Interviewer: The target is a DUF4468 domain-containing protein from Catalinimonas, possibly just one domain of it. The site spans a strand, a neighbouring helix and nearby loops.

The target sequence is: MILRGYSQPLDYSYTSEGKLVFSEVITVEEAEKNDLFALAVESFSKENKVRKDKENKTIRVSRSYTFHEKGILSRTPYAEINYQLFLEFKDNRYRYQLKDFDFLPYARNRYGKYETVERKRKSLENVIQNDSDWKEQEEAFLSMLNSEIDLLKLTMQGNLPKKADDSVSQVIELKEEW

The starting design, a 63-residue minibinder, is: MKRRNFYVTLNDGASSKYAEALQKLSEAYMELERKEAAGEGPEEARERVMRVRREARKMLRSQ

This is the structural model for those sequences.
Amino acid sequence: MILRGYSQPLDYSYTSEGKLVFSEVITVEEAEKNDLFALAVESFSKENKVRKDKENKTIRVSRSYTFHEKGILSRTPYAEINYQLFLEFKDNRYRYQLKDFDFLPYARNRYGKYETVERKRKSLENVIQNDSDWKEQEEAFLSMLNSEIDLLKLTMQGNLPKKADDSVSQVIELKEEW
Amino acid sequence: MKRRNFYVTLNDGASSKYAEALQKLSEAYMELERKEAAGEGPEEARERVMRVRREARKMLRSQ
């Protein structure tokens, strides 16, 4: 097994219900469940949109990113992408899931101000399949997800990242037993 | 038509150090992806990702 210093390229993965998800089980040697949970609680302690479940030892972080388009002389908001980062812990391992993705576009209103357009909120899966402009934003999106996963792994001190497949989208089963 | 350029900002809910680390790492990954897609010897871009990742670790530990 070859240890790598950064995340592998991400491929799209979908549940059997068609929901976009990115998930990996990360091994952390010599780390008990409660220690992993406590480390994560401390690491997210400065975040406002964190739900911690002490009984089940899970953490849910609501993430919201604005994607901006760069012009030569301007930078304009294009869309918000929102998702959940969900963490589960066991002795010597944790699982993350990045899931529940949505896309909320910006538009200029009649006064020339950029604002999100709530009625055009869509699942990101729909945008990926149906919006011809997605390919232009895709690199920034996947790079952002890789960065989030890397920062999580740095925080949790995981040993080995799971290699992502290089090919087309695939369906995965999110197992209750992991 | 010219390729559109995007960048990402994390909305409220995280520290400014986290947001800075995310942005720098995201930029490094975008350069790596571009080089790999173009077949343009990606070793320098890989080294940059690794360097930026190390700096992000230091940045997060100091917050």

Designer: The binder pairs its strand with the target's and lays two helices alongside. Every structure and binding outcome here comes from computation rather than experiment. Each variant is compared with the parent, the best design so far.

Interviewer: The binder's Leu25 rests against target Ser147, Asp150 and Leu151. Its Tyr29 touches target Tyr6 and hydrogen-bonds to Ser7 and Asp150, and its Val49 grazes target Tyr6. With alanine in place of Leu25, phenylalanine in place of Tyr29 and arginine in place of Val49, should we expect improvement?

Designer: No, expect a decline. Arg49 gains a hydrogen bond to target Ser7, but Ala25 and Phe29 hardly reach the target helix. Lost packing may be responsible, though the mutations aren't separated.

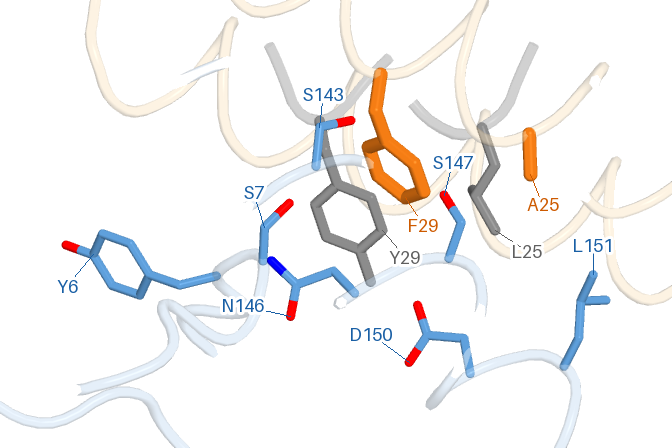
Phenylalanine in place of Tyr29 and alanine in place of Leu25 near target Ser147, Asp150 and Leu151, with old side chains gray, new ones orange and target residues blue. The close-ups each come from a single predicted structure, whose polar contacts are dashed; the description keeps to bonds found in a majority of the models.

Interviewer: The binder's Asn5 shares a backbone hydrogen bond with target Lys70, its Tyr18 hydrogen-bonds to target Arg63 and Glu148, and its Arg53 salt-bridges to target Asp150. Is a variant with aspartate in place of Asn5, arginine in place of Tyr18 and glutamine in place of Arg53 an improvement?

Designer: No, it's predicted to be on par. Asp5 keeps the backbone bond, and Gln53 hydrogen-bonds to target Asp150. Arg18 gains a salt bridge to target Glu47 but sits near the target's positive Arg63. Gains and losses may cancel.

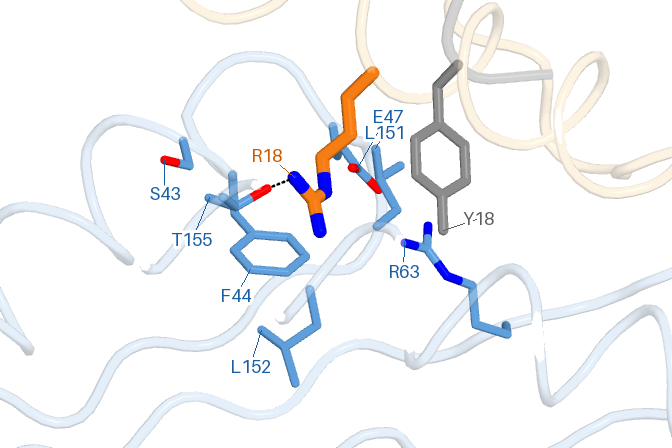
Arginine in place of Tyr18, near target Phe44, Glu47, Arg63 and Thr155.

Interviewer: On the binder's strand, Leu10 leans on target Tyr65. What's the verdict on tyrosine in place of Leu10?

Designer: Neutral, with predicted binding unchanged. Tyrosine keeps that contact and hydrogen-bonds to target Glu47 and Arg63, while binder Tyr18 loses its packing against Arg63. New polar bonds may only repay the cost of displacing water.

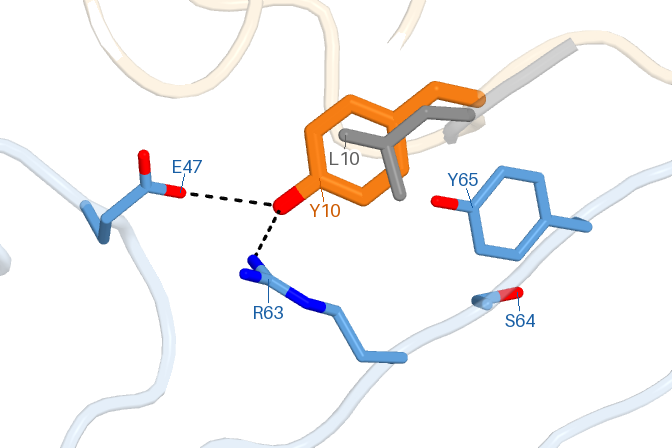
Tyrosine in place of Leu10, near target Glu47, Arg63 and Tyr65.

Interviewer: The binder's Phe6 nestles among target Glu69, Tyr78, Glu136 and Gln137. With tyrosine in place of Phe6, does the binder attach better?

Designer: No, it's expected to attach about as before. The ring meets the same neighbours, and the added hydroxyl appears to contribute little.

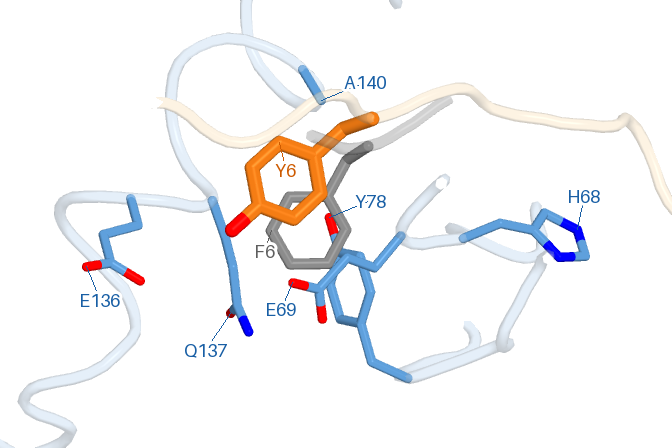
Tyrosine in place of Phe6, near target Glu69, Tyr78, Glu136 and Gln137.

Interviewer: Glu36, in the binder's first helix, has no lasting target contact. If we introduce glutamine in place of Glu36, should the binder improve?

Designer: No, expect no meaningful change. Glutamine doesn't engage the target either, so this charge probably matters little to the interface.

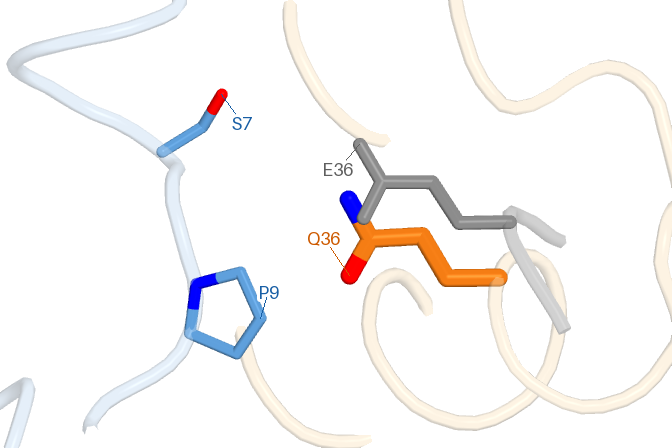
Glutamine in place of Glu36, with target Ser7 and Pro9.

Interviewer: Back to binder Leu25, against target Ser147, Asp150 and Leu151. Is glutamate in place of Leu25 an improvement over the parent?

Designer: No, it's a predicted step backward. Glutamate loses the contact with target Leu151 and brings a negative charge close to Asp150. Both repulsion and lost hydrophobic contact probably hurt.

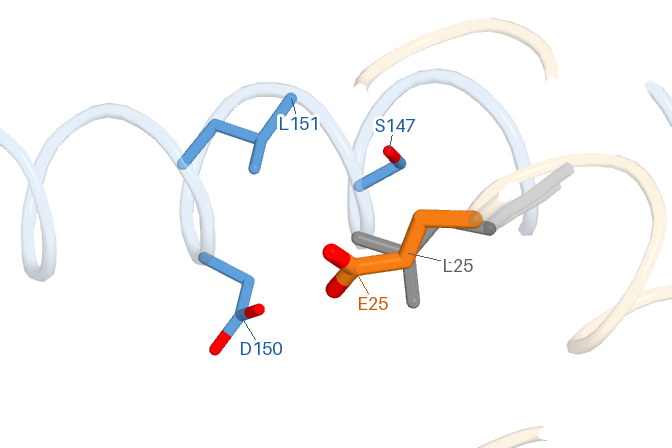
Glutamate in place of Leu25, near target Ser147, Asp150 and Leu151.

Interviewer: Next door, binder Ser26 has a backbone-mediated hydrogen bond with target Ser147. What's the verdict on lysine in place of Ser26?

Designer: Unfavourable, with weaker predicted binding. Lysine only brushes that serine, the bond disappears, and binder Met30 loses its hold on target Ala140. A long side chain may fit poorly where the helices come close.

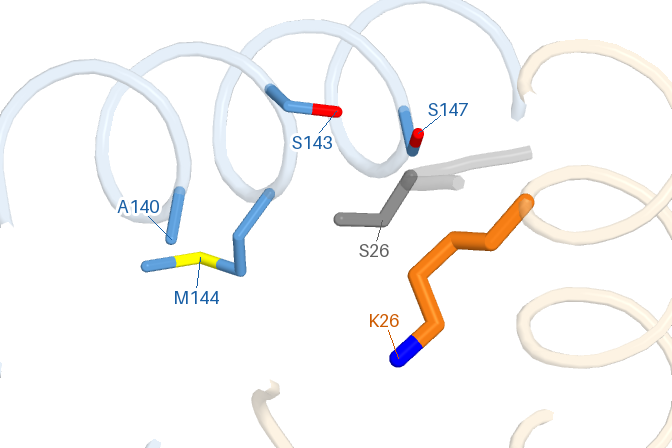
Lysine in place of Ser26, near target Ala140, Ser143, Met144 and Ser147.

Interviewer: The binder's loop residue Gly13 bonds backbone to backbone with target Asn48. Its Leu22 touches target Tyr65, Ser147 and Leu151, and its Arg53 pairs with target Asp150. With tryptophan in place of Gly13, arginine in place of Leu22 and phenylalanine in place of Arg53, does it attach better?

Designer: No, it's modelled as attaching less well. Trp13 reaches target Glu47. Arg22 salt-bridges to target Glu148 but approaches the like-charged Arg63, and Phe53 keeps target Leu154 while losing the salt bridge. Either charge change could be costly, but neither is isolated.

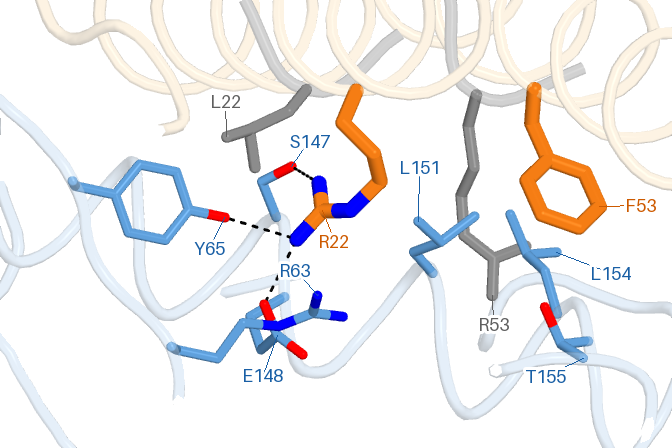
Arginine in place of Leu22 and phenylalanine in place of Arg53, near target Arg63, Tyr65, Glu148 and Leu154.

Interviewer: Just past the binder's strand, Asn11 hydrogen-bonds to target Ser64 and Thr66 and touches Tyr65. Should we expect improvement from tyrosine in place of Asn11?

Designer: No, expect a decline. Backbone pairing and contact with target Ser64 survive, but the side-chain hydrogen bonds go. The compact amide seems to suit this strand edge in a way the bulky ring cannot.

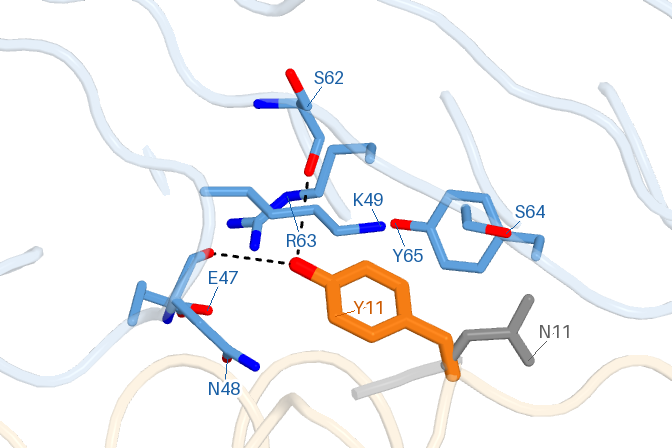
Tyrosine in place of Asn11, near target Arg63, Ser64 and Tyr65.

Interviewer: The binder's Tyr29 lies against target Tyr6 and Asp150, hydrogen-bonding to Asp150 and the Ser7 backbone. Is methionine in place of Tyr29 an improvement?

Designer: Yes, a predicted improvement, and this variant becomes the parent. Methionine gives up those hydrogen bonds and settles against target Ser147 and Asp150. Its flexible chain may fit the helix surface better, though the contacts alone don't explain the gain.

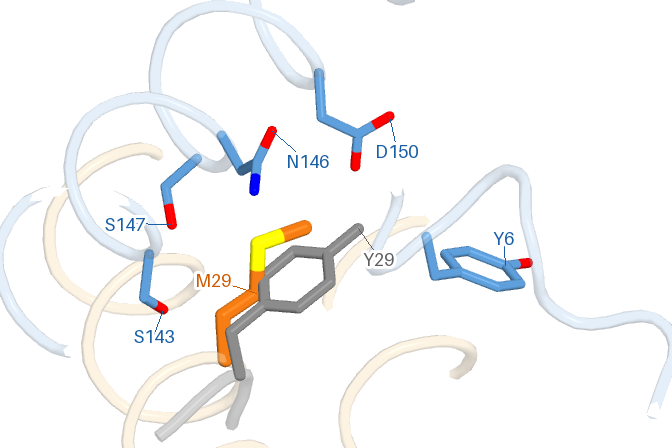
Methionine in place of Tyr29, with the old binder laid onto the new pose, near target Tyr6, Ser147 and Asp150.

Interviewer: In this parent, Met30 touches target Ala140. What's the verdict on serine in place of Met30?

Designer: Unfavourable, as computed binding weakens. Serine gains a backbone-mediated hydrogen bond with target Ser143 but leaves Ala140. It is probably too short to cover that nonpolar spot.

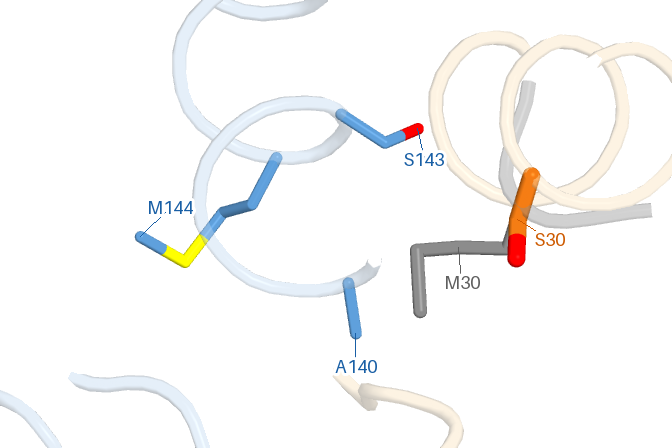
Serine in place of Met30, near target Ala140, Ser143 and Met144.

Interviewer: Further along that helix, binder Ala37 just skims target Glu139. With proline in place of Ala37, does the binder attach better?

Designer: No, it's predicted to attach less well. Proline makes no stable contact, but there is little to lose. More likely it disturbs the helix, since it lacks the backbone hydrogen needed for helical bonding.

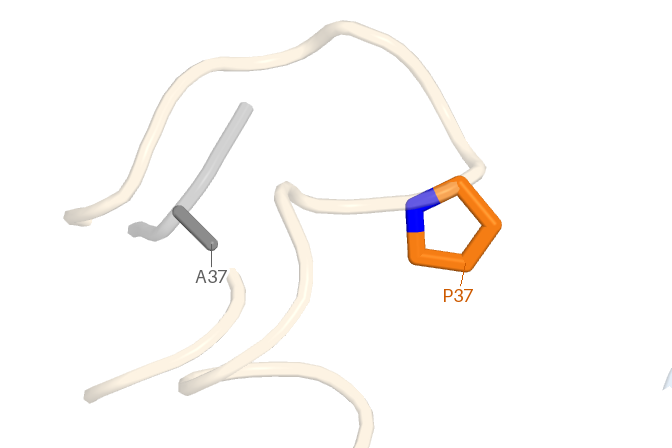
Proline in place of Ala37, with the old binder laid onto the new pose and no target residue near enough to draw.

Interviewer: The binder's Leu25 still meets target Ser147, Asp150 and Leu151. If we introduce threonine in place of Leu25, should the binder improve?

Designer: No, expect a large decline. Of those partners, threonine keeps only Ser147. It is shorter, more polar and less suited to helices, so it probably cannot supply leucine's hydrophobic reach.

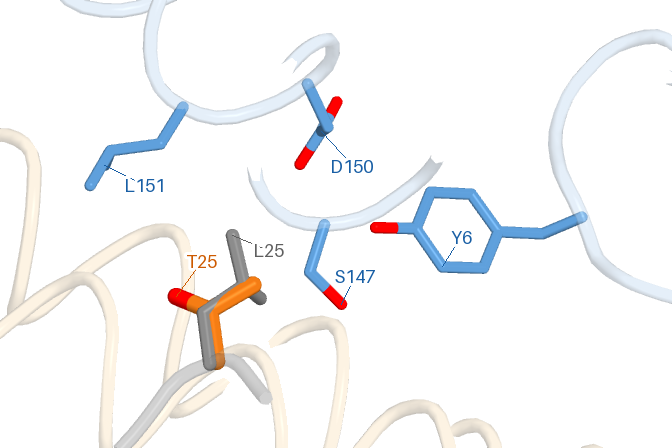
Threonine in place of Leu25, near target Ser147, Asp150 and Leu151.

Interviewer: Returning to binder Met30, against target Ala140, is tryptophan in place of Met30 an improvement?

Designer: No, it's computed to be on par, so methionine stays. The ring covers target Glu139, Ala140 and Ser143, while binder Glu33 loses its contact with Glu139. Taken with the serine variant, this suggests that covering Ala140 matters and extra bulk adds little.

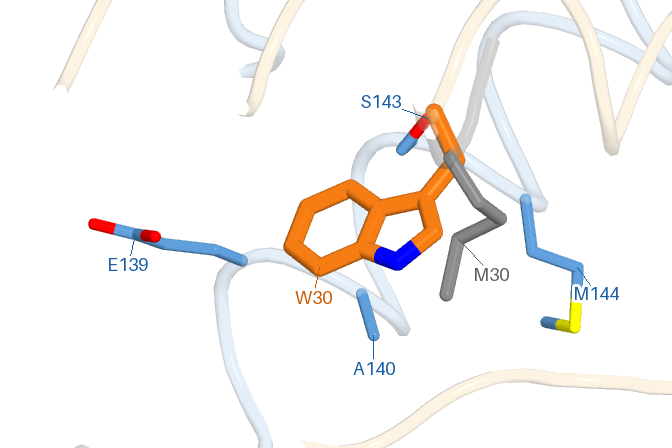
Tryptophan in place of Met30, near target Glu139, Ala140 and Ser143.

Interviewer: The binder's Tyr7 lies across target His68, Lys70 and Arg75. Its Asp12 grazes target Asn48 and Lys49, and its Arg53 engages target Tyr6, Asp150 and Leu154. What's the verdict on aspartate in place of Tyr7, asparagine in place of Asp12 and isoleucine in place of Arg53?

Designer: Unfavourable, with weaker binding expected. Asp7 keeps the backbone pairing and salt-bridges to target Arg75, but no longer covers His68. Asn12 remains peripheral, and Ile53 retains only target Leu154. Losing the ring or the bridge to target Asp150 may outweigh the new charge pair.

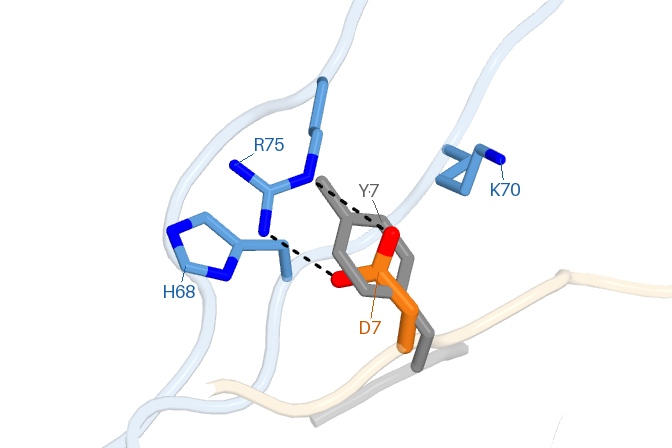
Aspartate in place of Tyr7, near target His68, Lys70 and Arg75.

Interviewer: The binder's Phe6 sits among target Phe67, Glu69, Tyr78, Glu136 and Gln137. Its Leu10 touches target Tyr65, and its Ala21 touches target Leu151. With tyrosine in place of Phe6, methionine in place of Leu10 and glutamate in place of Ala21, does it attach better?

Designer: Yes, it's predicted to attach better, and all three mutations carry forward. Binder Tyr6 keeps most of the old ring's neighbours, Met10 reaches target Arg63 as well as Tyr65, and Glu21 has no persistent contact. The binder's loop also gains contacts with target Glu47 and Asn48. Tyrosine alone is neutral in the earlier parent, which hints at the other mutations or the combination, but none can take sole credit.

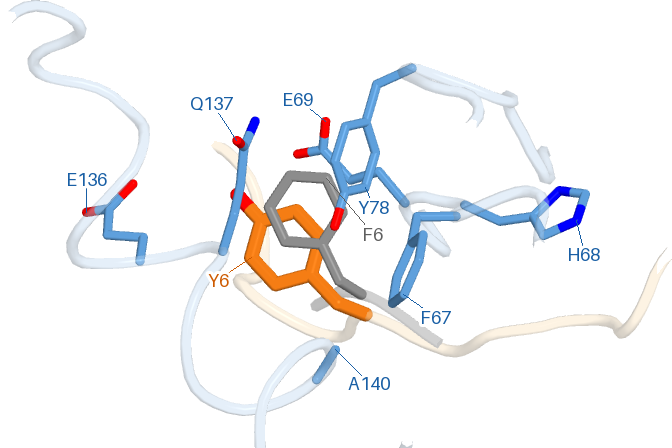
Tyrosine in place of Phe6, near target Phe67, Glu69, Tyr78 and Glu136.

Interviewer: Which design is best overall?

Designer: That variant, which is predicted to bind far better than the starting design. It carries tyrosine in place of Phe6, methionine in place of Leu10, glutamate in place of Ala21 and methionine in place of Tyr29.

Its sequence is: MKRRNYYVTMNDGASSKYAEELQKLSEAMMELERKEAAGEGPEEARERVMRVRREARKMLRSQ

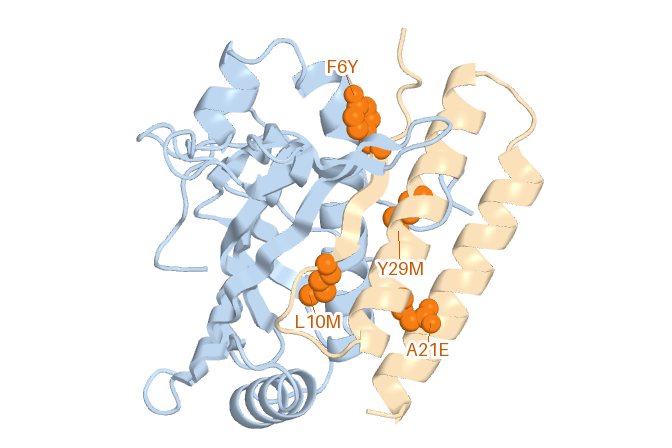
The whole final complex, with the target pale blue, the binder pale orange and side chains that differ from the start as orange spheres.

Interviewer: So what does this target want from a binder?

Designer: The predictions favour a strand paired along target Ser64 to Lys70. On the binder, that means phenylalanine or tyrosine at position 6, probably a ring at 7, a side chain at 10 that covers target Tyr65, and asparagine's small amide at 11.

On the binder's first helix, they favour leucine at 25 most clearly, reaching target Leu151, probably helped by leucine at 22. They also favour a small residue at 26, methionine at 29 and enough bulk at 30 to cover target Ala140. On the second helix, Arg53 pairs with target Asp150. A polar partner there looks preferable, although that position only changes alongside others.

They disfavour short or acidic residues at binder position 25, lysine at 26, serine at 30, tyrosine at 11 and proline at 37. Added hydrogen bonds and salt bridges are no guarantee of better predicted binding here, particularly when they come at the cost of close nonpolar contact.